# Mutating a minibinder against a Nudix hydrolase domain protein

The target was a Nudix hydrolase domain-containing protein from Actinomycetes.

Target sequence: MAVPEFVRNMRAQLEPGHLLWLPGVNAVVGDRRGRVLLQQRHAGGIWSVPAGIIEPGEEPRETVRRELWEEAAIEVDIERLTSITVSPVHCYENGDSAQYLELTFRCHHRAGAAEVHDDESYAIDWFERDHLPPLRPAVRRRVGHAFDSFDGDVLFAGMPELP

Starting binder: SKVREINQALVQRLLDAGISEDSINAFMDFFYKKDKGASDDELYSKLKKLMDPADAAAYLEKVRAAR

All structures here were computed rather than measured, as was every verdict on whether a mutation raised, lowered or preserved binding.

1. With binder mutations V to F at position 11, I to L at 24 and Y to F at 32, binding probably deteriorated. In the starting design, our reference, V11 of helix 1 grazed the target, while in helix 2, I24 rested against target I46 and Y32 against target A43 and G44. The mutant could not be placed reliably, and no single mutation could be blamed.

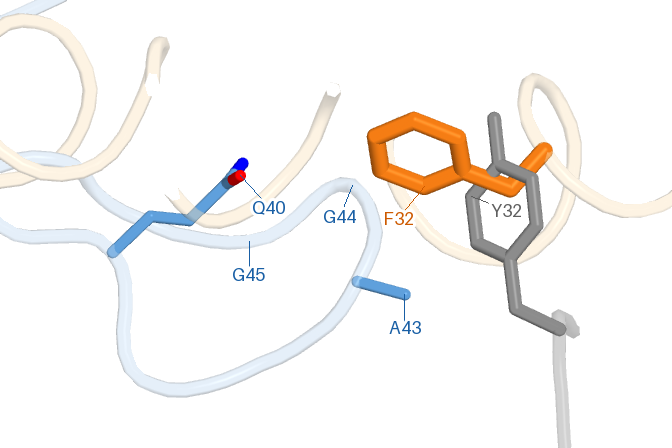
Y to F at 32, overlaid on the earlier pose near target A43, G44 and G45, with the old side chain gray, the new one orange and target residues blue. Throughout, dashed lines are the polar contacts of just the one model drawn; only those that persist from model to model count as bonds in the text.

2. Changing L to Q at position 15 was expected to weaken the complex. This helix 1 leucine had nestled against target I46, P134, L135 and R136, and the mutant had no dependable pose. A polar amide likely suited that largely greasy patch poorly.

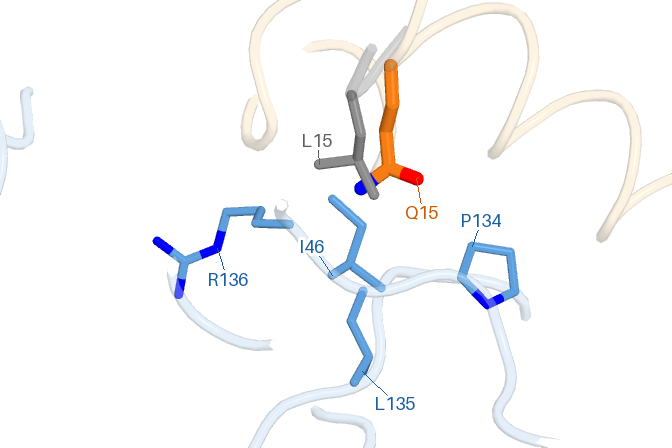
L to Q at 15, beside target I46, P134, L135 and R136.

3. For E to S at position 21, D to E at 29 and F to Y at 30, all in helix 2, the predicted effect was favorable. S21 hydrogen-bonded to target R136, replacing a salt bridge and packing contacts. E29 kept a hydrogen bond to target H42, Y30 made no lasting contact, and binder D22 lost its bond to the target C91 backbone. These contacts did not explain the gain, but the mutant became the reference.

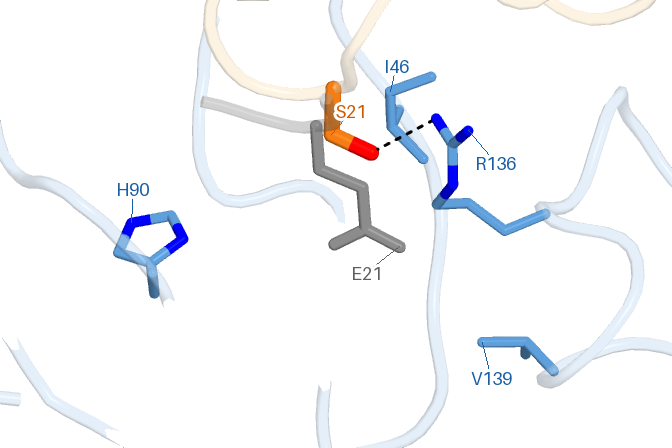
E to S at 21, near target I46, H90, R136 and V139.

4. With I to G at position 24, binding probably deteriorated sharply. The isoleucine had leaned on target I46, and no trustworthy pose emerged without it. Glycine offers no side chain for packing and may also have loosened helix 2.

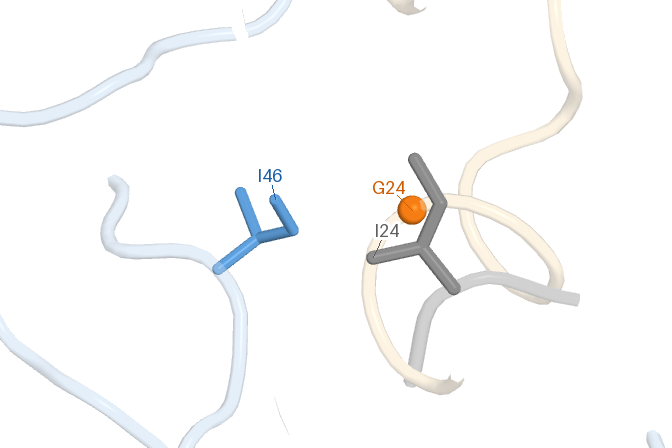
I to G at 24, beside target I46.

5. Combining Q to L at position 12, K to A at 33 and A to K at 57 was expected to weaken the complex greatly. Only Q12, in helix 1, had a steady target contact, against P134. The mutant's placement was uncertain, leaving the cause unresolved.

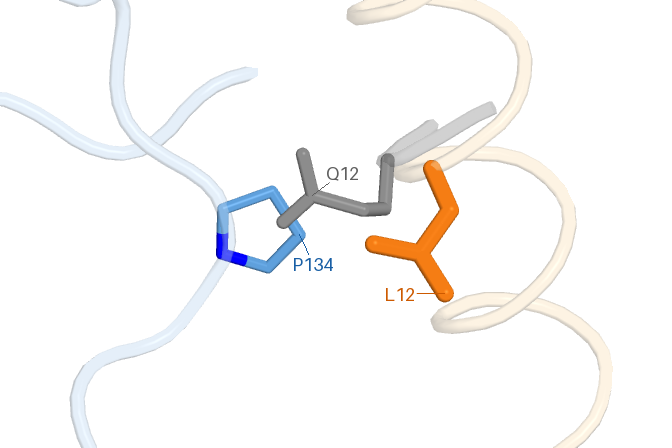
Q to L at 12, overlaid on the earlier pose beside target P134.

6. For Q to F at position 8 and L to M at 15, the modelled effect was favorable. Q8 had only brushed target P134, whereas F8 lay against F127, P133 and P134, ring-shaped neighbors well suited to an aromatic side chain. M15 kept the leucine's contacts, and binder R4 gained a salt bridge to target D125. F8 was a plausible source of the gain, though not isolated, and both mutations entered the reference.

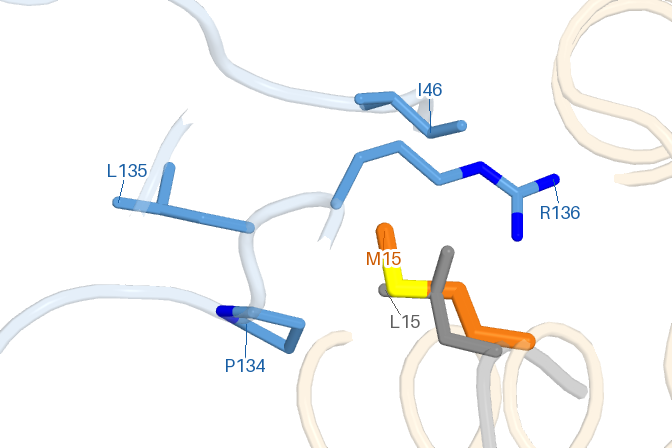
L to M at 15, against target I46, P134, L135 and R136.

7. With M to A at position 15, binding probably improved. Alanine only skimmed the patch methionine had covered, but binder Q12 gained hydrogen bonds to target R140 and the L135 backbone, and binder V11 reached target I46. The smaller side chain may have let helix 1 settle differently. The R4 salt bridge was lost, along with packing of F8 on target F127 and I24 on target I46. This became the reference.

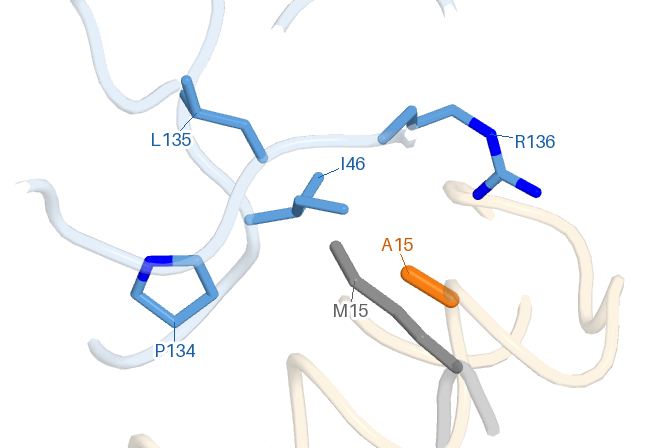
M to A at 15, near target I46, P134, L135 and R136.

8. Together, A to W at position 15, S to Y at 20 and E to Y at 29 were expected to weaken the complex severely. A15 and the loop residue S20 had touched the target lightly, and E29 had hydrogen-bonded to target H42. The bulky rings may have crowded the interface, but there was no reliable pose to check.

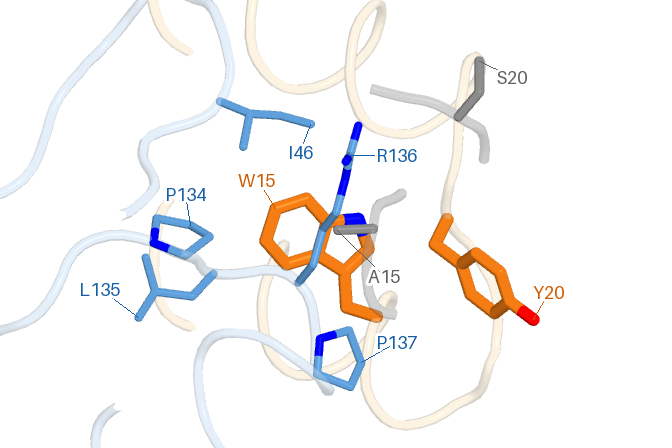
A to W at 15 and S to Y at 20, near target I46 and P134 to P137.

9. For F to S at position 8, Q to E at 12 and A to M at 15, the predicted effect was strongly unfavorable. S8 kept only a faint touch on target P134, and E12 lacked the glutamine's hydrogen bonds to target L135 and R140. M15 regained its packing and helix 2 added contacts, apparently too little to compensate. Losing the aromatic ring was one likely cost.

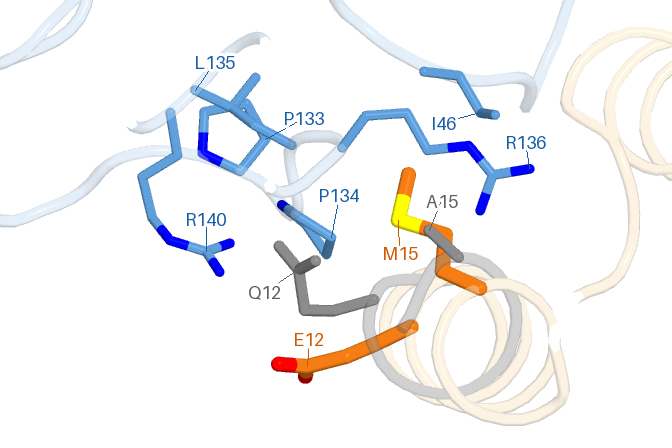
A to M at 15 and Q to E at 12, near target I46, P134, L135 and R140.

10. With D to N at position 35 and A to D at 54, binding probably fell steeply. Neither position, in helices 2 and 4 respectively, had steadily touched the target, yet the mutant could not be placed with confidence. The contacts offered no explanation.

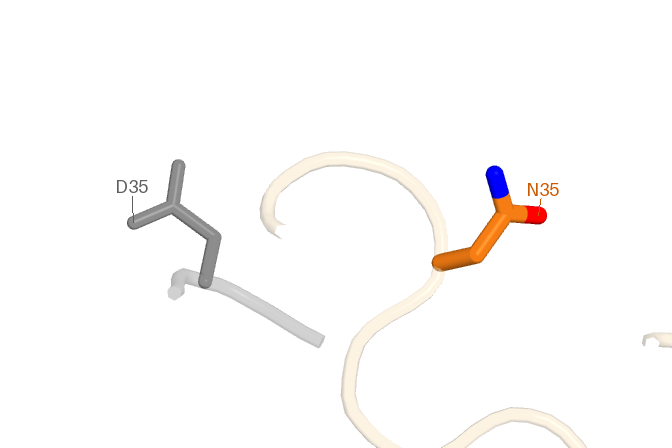
D to N at 35, overlaid on the earlier pose, with no target residue close enough to draw.

11. Changing S to N at position 20 and N to S at 25 was expected to weaken the complex substantially. N20 grazed target R136 just as serine had. In helix 2, S25 still touched target H42 but lacked the asparagine's hydrogen bond to the I46 backbone, and binder M28 slipped off target G45. Serine was perhaps too short to make that bond.

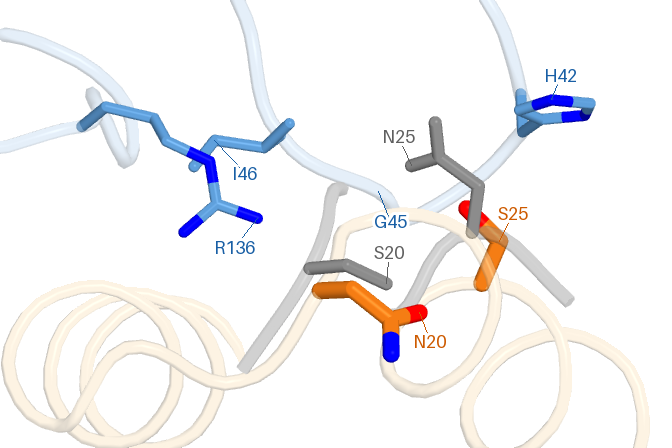
N to S at 25 and S to N at 20, near target H42, G45, I46 and R136.

12. For F to E at position 8, the computed effect was strongly unfavorable. The ring had rested on target P133 and P134, and the mutant found no convincing pose. A charged carboxylate was presumably a poor partner for these nonpolar prolines.

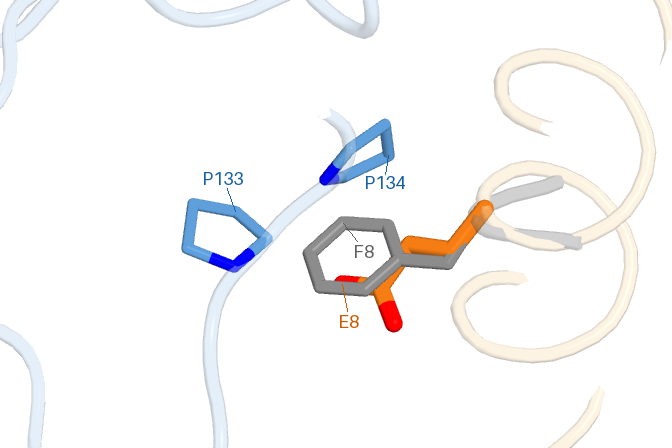
F to E at 8, overlaid on the earlier pose beside target P133 and P134.

13. With A to M at position 15, K to Y at 49 and D to N at 55, binding probably improved. M15 again covered target I46, P134, L135 and R136, while Y49 in helix 3 and N55 in helix 4 made no steady target contact. Binder R4 engaged target D125 and F127, and binder N7 bonded to the G44 backbone, although Q12 lost its hydrogen bonds. Since alanine had earlier beaten methionine, M15 alone was an unlikely explanation. All three mutations joined the reference.

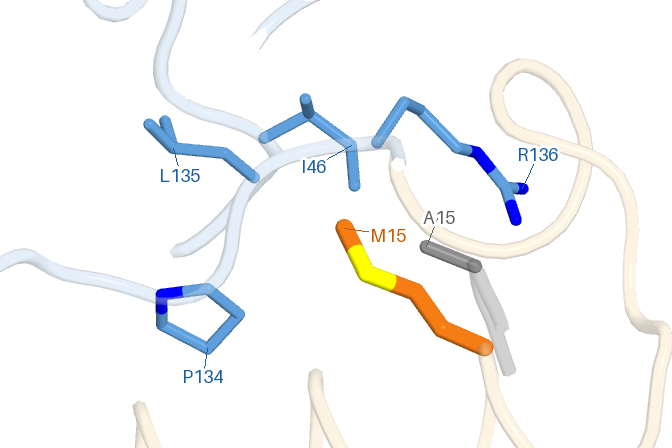
A to M at 15, against target I46, P134, L135 and R136.

14. Changing I to K at position 19 was expected to weaken the complex markedly. This loop residue had formed a backbone hydrogen bond with target R136, and the mutant's pose was unreliable. Lysine has the same backbone, so its charge near the arginine, or a disturbed loop, may have been responsible.

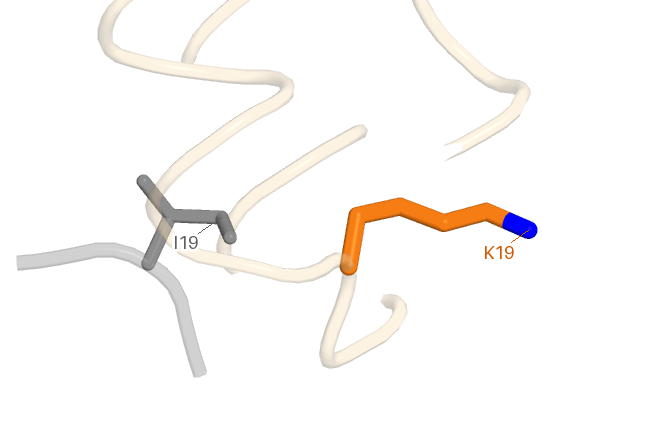
I to K at 19, overlaid on the earlier pose, with no target residue close enough to draw.

15. For S to Y at position 20, Y to W at 32 and R to Q at 67, the predicted effect was very unfavorable, with no dependable pose. S20 had brushed target R136, and Y32 had covered target A43 and G44. Glutamine could not reproduce the terminal R67's salt bridge to target E93, though Y20, also present in mutant 8, was another suspect.

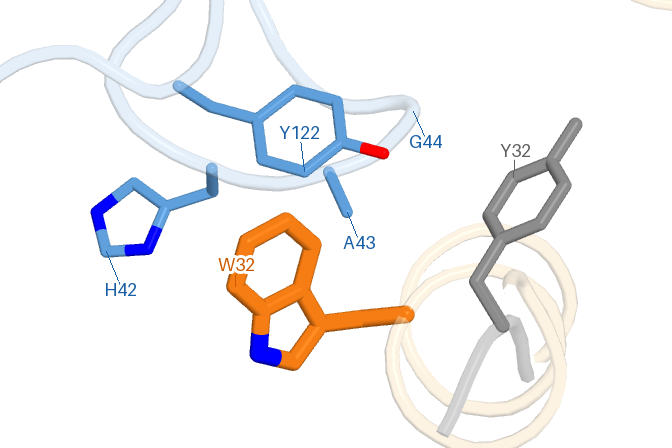
Y to W at 32, overlaid on the earlier pose near target H42, A43, G44 and Y122.

16. With N to D at position 55, binding probably deteriorated sharply. Neither residue steadily touched the target, but binder R4 and N7 lost the contacts gained in mutant 13, and binder D22 sat near the like-charged target E93. The effect seemed indirect, and suggested that N55 had contributed to that earlier gain.

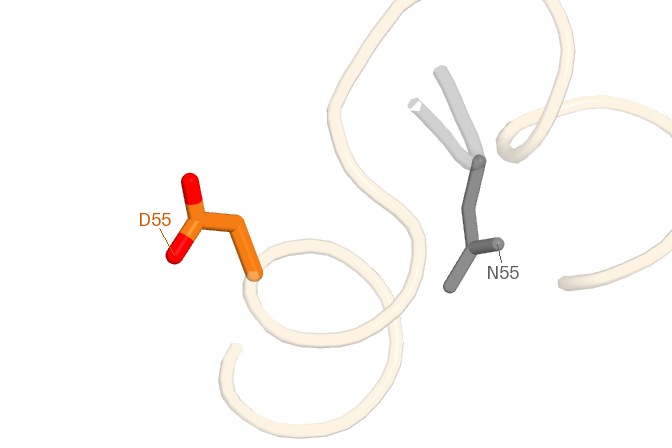
N to D at 55, with the old binder overlaid on the new pose and no target residue close enough to draw.

17. Changing E to K at position 5 was expected to leave the complex about as strong. Helix 1 lost its hydrogen bond to target H131, and binder I19 and S21 lost theirs to target R136. These bonds appeared dispensable here, and the reference stayed.

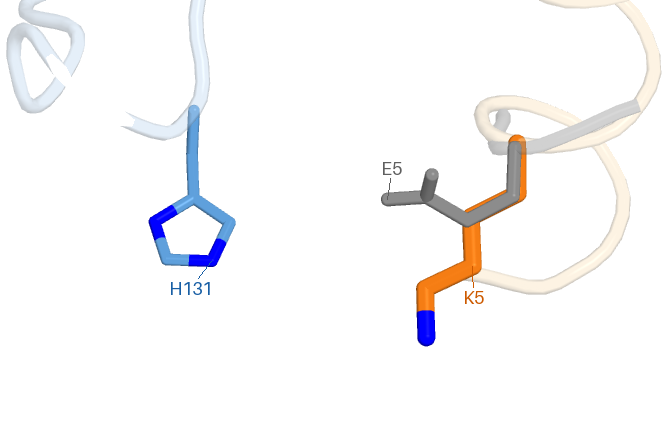
E to K at 5, near target H131.

18. For Y to W at position 32, the modelled effect was essentially nil. Tryptophan still lay against target A43 but no longer G44, which binder N7 also stopped packing against. This pointed to the other mutations as the trouble in mutant 15. The reference kept its tyrosine.

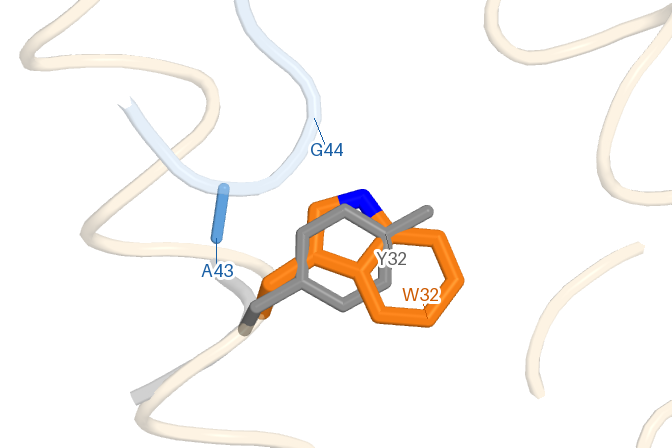
Y to W at 32, beside target A43 and G44.

The best design overall was mutant 13, predicted to bind far better than the start, with a confidently modelled interface. It carried F8, M15, S21, E29, Y30, Y49 and N55.

Final binder: SKVREINFALVQRLMDAGISSDSINAFMEYFYKKDKGASDDELYSKLKYLMDPANAAAYLEKVRAAR

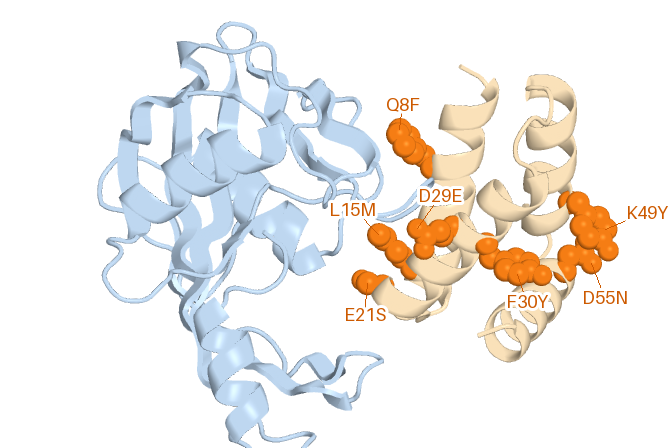
The final complex, with the target pale blue, the binder pale orange and side chains that differ from the start as orange spheres.

The predictions favored a binder that covered the target's nonpolar patches around P134 and I46. That meant phenylalanine at binder position 8 against target F127, P133 and P134, a nonpolar methionine or alanine at 15, and isoleucine at 24 against target I46. At 32, either tyrosine or tryptophan served beside target A43. Around this packing, the favored design had N25 and N7 bonding to the target backbone at I46 and G44, and R4 and R67 pairing with target D125 and E93, though none of these was tested alone. Away from the interface, asparagine was preferred to aspartate at 55.

The predictions argued against glutamate at 8, glutamine at 15, lysine at 19 and glycine at 24. Serine at 8 or 25 and bulky rings at 15 or 20 also looked risky, but appeared only alongside other mutations.